Binder side chains against PTS sugar transporter subunit IIA

The target was PTS sugar transporter subunit IIA: MKKFISEKLKEMLDDDSQIDVFNSISEWEQSPEKYLLIFSNSFLTDNELINHAPIIRLNSIFNQGTLRERLQISLVDEAVNQGQCRFDVTQFDEQETYVTGVKKLINQEIQHGQLTPDFMQAWLNREQQSSSIFGDGVALPHVIDKSGLNRILVTVGVFEKPVVFDNQKVNVVFLVAIPYKLDATLSKILAQVYDLIRSITANSNIYNNLKNYDENQGLNQLMEAI

The starting minibinder was: LKDPPPFIVALRPLKPGQTVEEALDKGRKIADVLIDIMLEYAGLEGTKRGRQYTNHVKLQLEIAADLIREKHKEEKANN

Backbone model:
Amino acid sequence: MKKFISEKLKEMLDDDSQIDVFNSISEWEQSPEKYLLIFSNSFLTDNELINHAPIIRLNSIFNQGTLRERLQISLVDEAVNQGQCRFDVTQFDEQETYVTGVKKLINQEIQHGQLTPDFMQAWLNREQQSSSIFGDGVALPHVIDKSGLNRILVTVGVFEKPVVFDNQKVNVVFLVAIPYKLDATLSKILAQVYDLIRSITANSNIYNNLKNYDENQGLNQLMEAI
Amino acid sequence: LKDPPPFIVALRPLKPGQTVEEALDKGRKIADVLIDIMLEYAGLEGTKRGRQYTNHVKLQLEIAADLIREKHKEEKANN
Repeated sequence: MKKFISEKLKEMLDDDSQIDVFNSISEWEQSPEKYLLIFSNSFLTDNELINHAPIIRLNSIFNQGTLRERLQISLVDEAVNQGQCRFDVTQFDEQETYVTGVKKLINQEIQHGQLTPDFMQAWLNREQQSSSIFGDGVALPHVIDKSGLNRILVTVGVFEKPVVFDNQKVNVVFLVAIPYKLDATLSKILAQVYDLIRSITANSNIYNNLKNYDENQGLNQLMEAI
Repeated sequence: LKDPPPFIVALRPLKPGQTVEEALDKGRKIADVLIDIMLEYAGLEGTKRGRQYTNHVKLQLEIAADLIREKHKEEKANN
């Protein structure tokens, strides 16, 4: 695999001099280099996530099946129970636009003491840099919080009917606020959150449970009928 | 679907004179190559499931890019 990957990268890139390829986690961990960015199709342990560059996980292509979906829900639910993640859902009425909906989510979290007004401006700046529209009716705005957030915050808005933003339909928005200082625990939880969001958007049964989300029942309600 | 053999691809730090955006563009090109390899291995080229996977990997990359930009800004401010 290493030789194939290296040859493909050399073929497709003008300059591969900054790129190291490894066949194993052990081989990678022996490198003295401080990498800027890492891609892996291997499952990584907590030790392997600590103090490294951001890691792009490629193995999600095989994350299908009811058992895996249940595990993803349970892991995020445990993070919520430990106070390391917040996951809330708001059902919007028919008058919300994309922009007013996202502002409502942010303002609710400010009122709950989870975010500060600085986050509103950070979101506006981030939206100017690139689109948050993920496709298939999903928006995934993600914003780094620099004002003391100490947990992964996920606040979800479900539109009663699809709204149009940037000539695309949006049914659901997942706003993710990311703490500026991510330790290994929060980095793992962030990855688990994005795995869960992918499963919600790919499985209509899980998505239907999200549309009927009851804050008093918690994340385990997403498992119903799956 | 079969698991491919394990691999890790790692991008080294900025070269002297390289901007952070030049390095991130290289990261995006690496991601495009690796996504295509994964899609071909899984037989998902041109499918809805394949596009959802591609979008998920690219989302991870954009989050990583934001973190890298913030770290780079912090390092420059400390000089």

All structures and effects described here came from computation, and none was measured by experiment.

1. With K swapped to H at position 26, in the binder's first helix, predicted binding stayed flat. Histidine kept the hydrogen bond to the backbone of target D15 but lost lysine's salt bridge to D15 and hydrogen bond to target Q18. Those links appeared dispensable, and the starting design remained the reference, the best so far and the base for the next step.

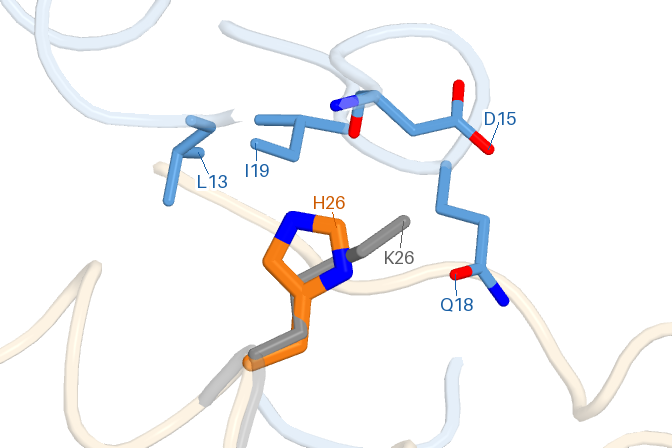
K (gray) to H (orange) at position 26, with target L13, D15, Q18 and I19 in blue. These views use one predicted model apiece and draw its polar contacts as dashes; the description keeps to bonds found in a majority of the models.

2. Against the target, A to S at position 10 and E to S at position 62 made for a better predicted binder. On the binder's strand, S10 kept alanine's contacts and added a hydrogen bond to target W28. In the second helix, E62 had only grazed target R126 and H142, whereas the shorter serine hydrogen-bonded to both. This step alone could not divide the credit, and both swaps entered the reference.

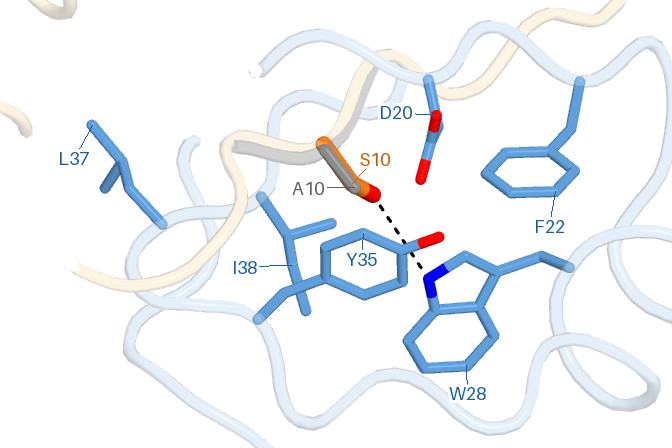
A to S at position 10, with target D20, F22, W28 and Y35.

3. For this binder, P to Q at position 4 was predicted to be binding-neutral. This loop residue still lay against target M1 and gained a hydrogen bond to target N41. A bond made from a flexible loop may barely repay the cost of displacing water. The reference kept proline.

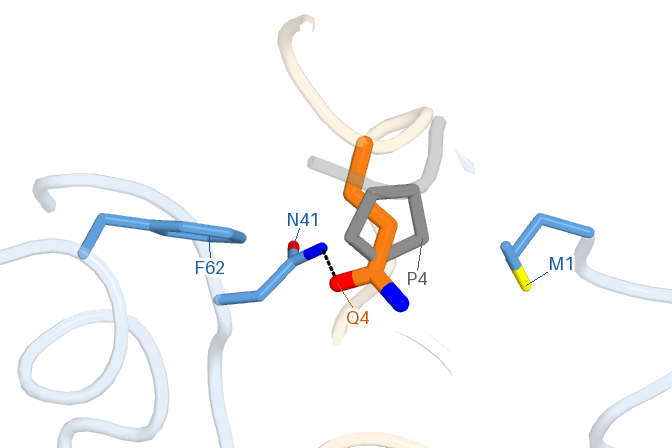
P to Q at position 4, with target M1, N41 and F62.

4. I'd call S to A at position 10 neutral for predicted binding. The hydrogen bond to target W28 disappeared, while backbone pairing with target D20 and contact with Y35 survived. Since this variant differed from the start only by S62, that serine probably accounted for the gain in step 2. The reference nevertheless retained S10.

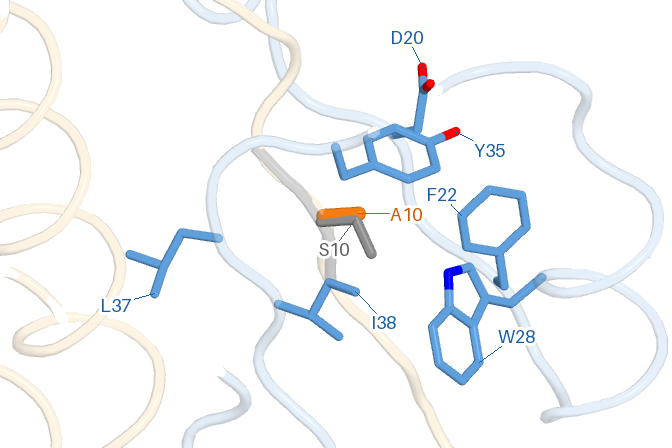
S to A at position 10, with target D20, W28 and Y35.

5. Let's talk about R to E at position 49. It didn't change modelled binding. In the binder's second helix, arginine had merely brushed target F62 and Q64, and glutamate found no lasting partner. So loose a contact may explain why reversing the charge mattered little. The swap was set aside.

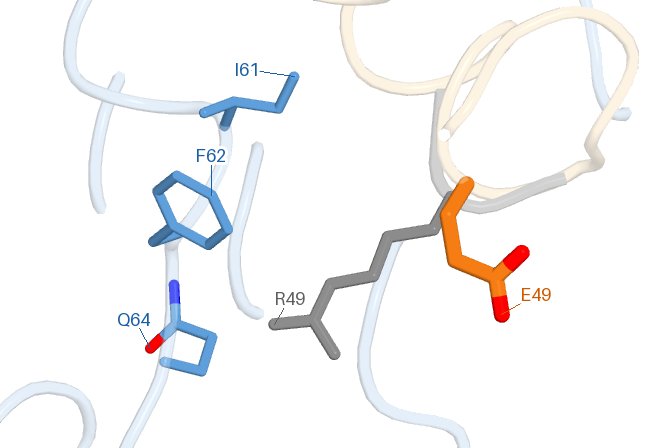
R to E at position 49, with target I61, F62 and Q64.

6. When Q to N at position 18 and S to Y at position 62 were applied, predicted binding went down. The shortened binder loop residue lost its hydrogen bond to target Q18. Tyrosine still bonded to target R126 and reached the S131 backbone, but rested against H142 instead of bonding to it. Binder K15 also lost its salt bridge to target D15. Either swap could have been responsible, and neither was kept.

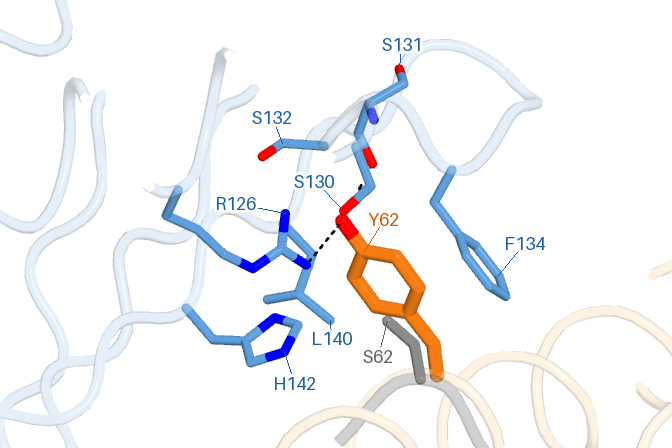
S to Y at position 62, with target R126, S131 and H142.

7. Against the target, P to F at position 6 left the binder unchanged in prediction. The loop proline had made only glancing contacts, while phenylalanine settled against target N23 and S42. These small polar partners probably offered an aromatic ring little reward. Proline stayed.

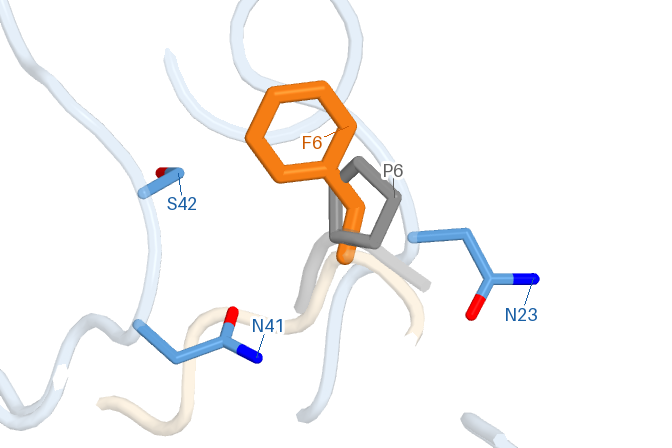
P to F at position 6, with target N23, N41 and S42.

8. For this binder, A to Y at position 64 was computed to be binding-neutral. From the second helix, tyrosine kept alanine's contact with target P54 and extended to I56. Binder I68 meanwhile lost touch with target L37, so gains and losses may have cancelled. The reference kept alanine.

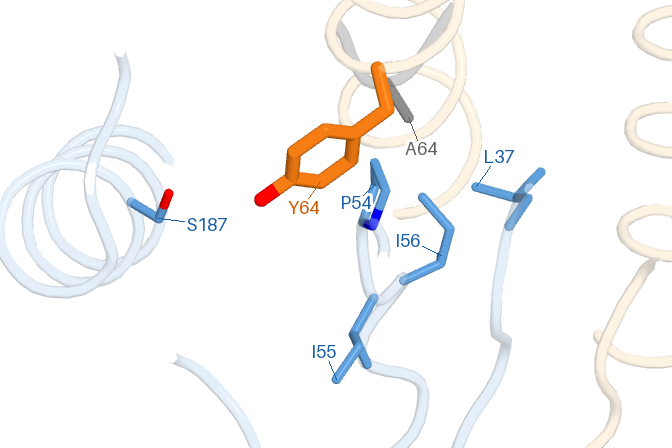
A to Y at position 64, with target L37, P54 and I56.

9. I'd call D to F at position 3, with N to I at position 55, a loser for predicted binding. The binder's loop phenylalanine leaned on target F62, which aspartate had scarcely reached. In the second helix, isoleucine touched target F134, G135 and D136 but gave up asparagine's hydrogen bond to the F134 backbone. Covering polar groups without bonding to them may have been costly, though the swaps were not separated. Both were dropped.

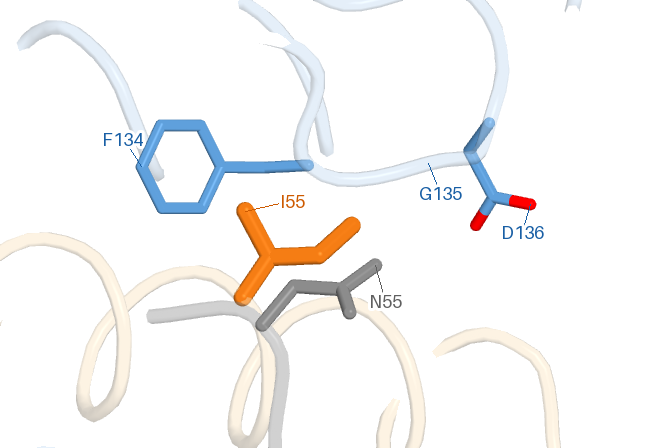
N to I at position 55, with target F134, G135 and D136.

10. Let's talk about G to A at position 27. It left predicted binding where it was. Alanine generally suits a helix better than glycine, but at this site in the binder's first helix both residues only skimmed target L37 and F39. Glycine remained.

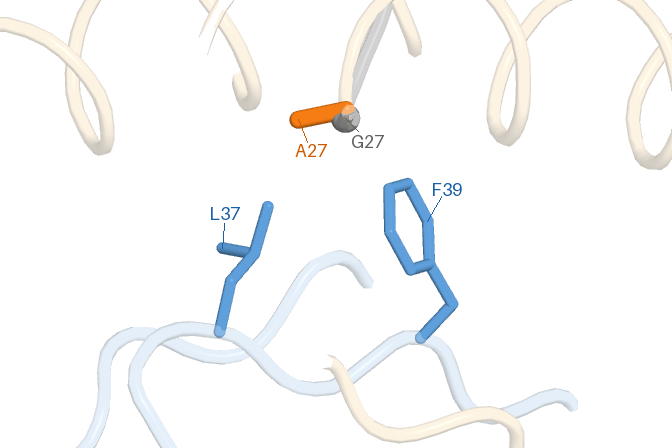
G to A at position 27, with target L37 and F39.

11. When D to E at position 66 was applied, computed binding fell. This second-helix residue kept its salt bridge to target R126 but lost its close packing there and its hydrogen bond to target H142. Binder S62 also lost its bond to R126. With charge unchanged, the extra methylene apparently upset a closely fitted polar network, and the reference kept aspartate.

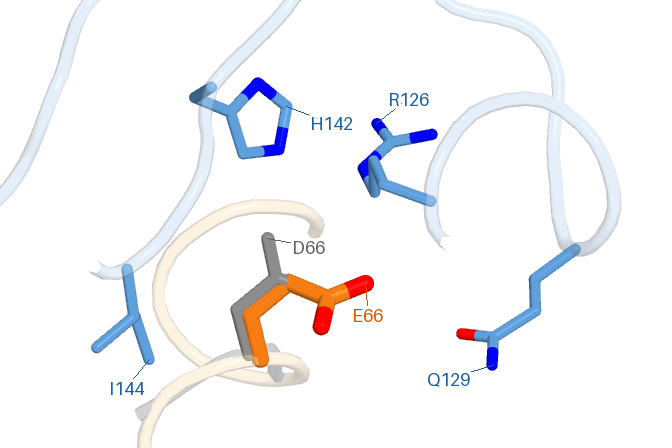
D to E at position 66, with target R126, H142 and I144.

12. Against the target, V to L at position 57 made for much the same predicted binder. Either side chain reached target L58 from the second helix, suggesting that both aliphatic shapes served this hydrophobic contact. Valine was retained.

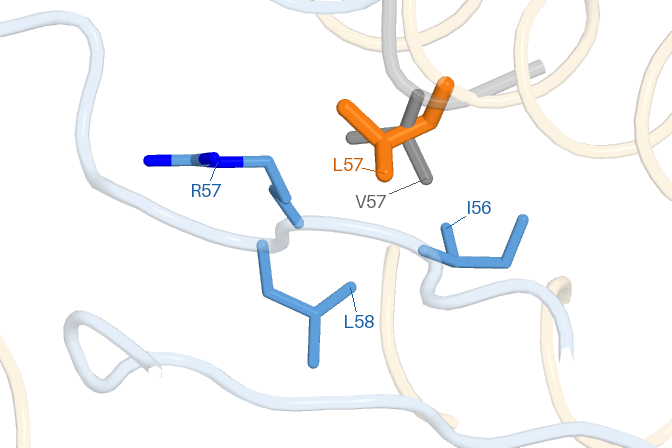
V to L at position 57, with target I56, R57 and L58.

13. For this binder, S to M at position 10 plus Y to F at position 53 was binding-neutral as modelled. Methionine traded the hydrogen bond to target W28 for packing against F22, W28 and I38, while binder I8 lost contact with the first two. In the second helix, phenylalanine stayed on target L58 and I61 but lost the S60 contact and tyrosine's bond to the L58 backbone. These changes may have balanced, and neither swap was adopted.

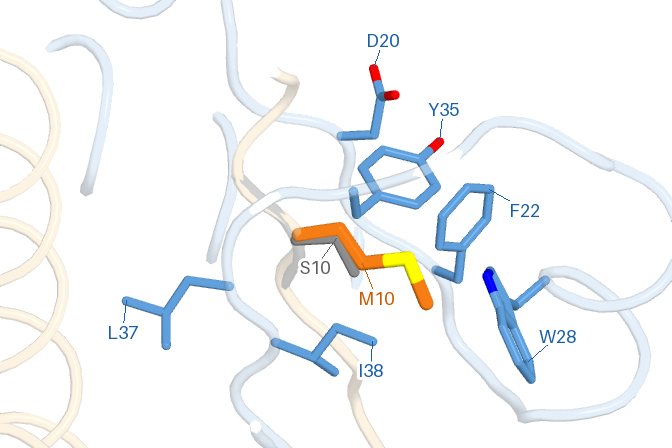
S to M at position 10, with target F22, W28, Y35 and I38.

14. I'd call R to T at position 12, with I to N at position 30, neutral for expected binding. In the binder's loop, threonine lost the salt bridge to target D20 but added a hydrogen bond to the target's Q18 backbone. In the first helix, asparagine left target L9, I19 and F39, touching L13 and bonding to the D14 backbone instead. The contacts did not explain why losing that hydrophobic packing was tolerated. The reference stood.

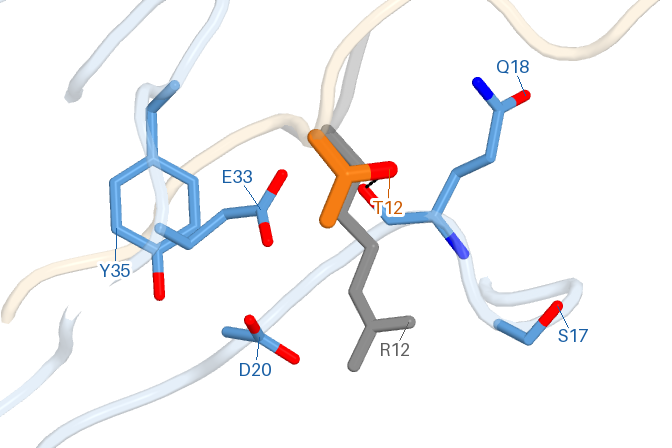
R to T at position 12, with target Q18, D20, E33 and Y35.

15. Let's talk about L to W at position 59. It helped predicted binding. From the binder's second helix, leucine had touched target F134 and L140. Tryptophan held both and also reached target V176, Y194 and I197, so its broad ring probably filled this hydrophobic pocket more completely. This variant became the reference.

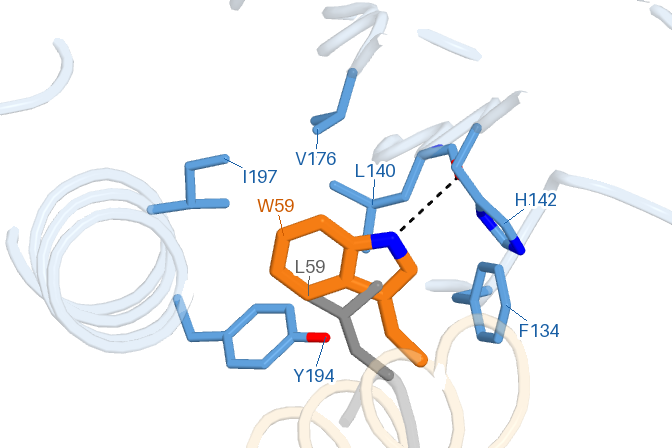
L to W at position 59, with target F134, L140, V176, Y194 and I197.

16. With R swapped to T at position 49, modelled binding held level. In the new reference, arginine bonded to the target's I61 backbone and lay against Q64, but sat near the positive target R198. Threonine only brushed Q64, so relief from repulsion may have offset the lost contacts. Arginine stayed, although this step and step 5 both suggested it was replaceable.

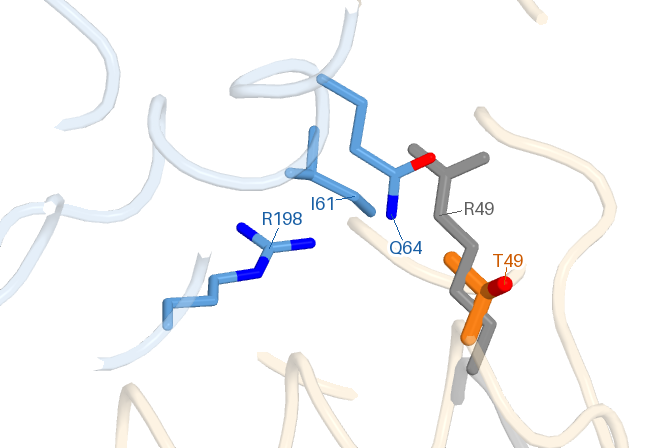
R to T at position 49, with target I61, Q64 and R198.

17. Against the target, L to V at position 11 and R to K at position 12 made for an equivalent predicted binder. On the binder's strand, valine packed against target L37 rather than Q18 and kept the backbone pairing with L36 and L37. Lysine preserved the salt bridge to target D20. These conservative swaps seemed to do the same jobs and were not carried forward.

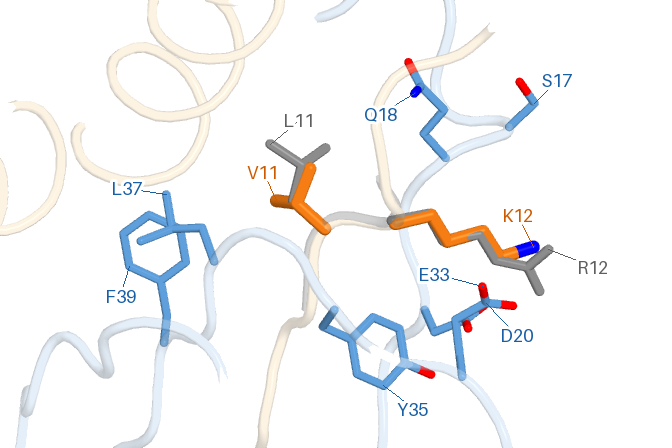
L to V at position 11 and R to K at position 12, with target Q18, D20 and L37.

The best design was the one from step 15, carrying S10, W59 and S62, and it was predicted to bind far better than the start: LKDPPPFIVSLRPLKPGQTVEEALDKGRKIADVLIDIMLEYAGLEGTKRGRQYTNHVKWQLSIAADLIREKHKEEKANN

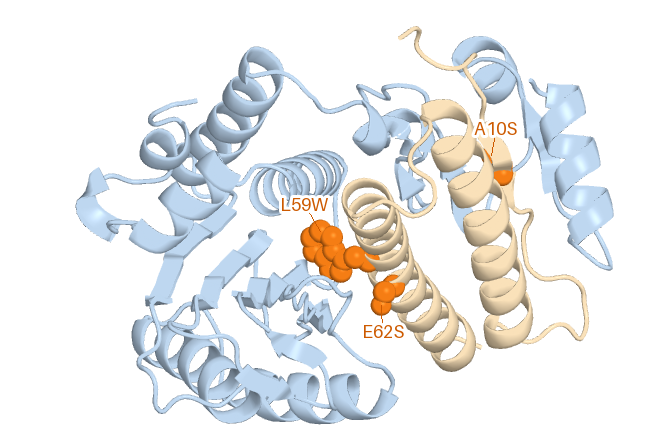
The final complex, with the target pale blue, the binder pale orange and the side chains changed from the start as orange spheres.

The predictions favored two features of the binder's second helix. One was a large aromatic side chain at position 59, facing the target pocket around F134 and Y194. The other was a pair of short polar residues, serine at 62 and aspartate at 66, near target R126 and H142. Beneath these lay the backbone pairing of binder residues 7 to 12 with the target and the hydrophobic packing of binder F7, L34 and M38 around target L58.

Binder positions 10 and 49 tolerated varied side chains, and added bulk at 6 or 64 brought no predicted gain. The predictions argued against lengthening D66. Less certainly, because those swaps came in pairs, they also argued against Y62 with N18 and against I55 with F3, both of which sacrificed hydrogen bonds to the target.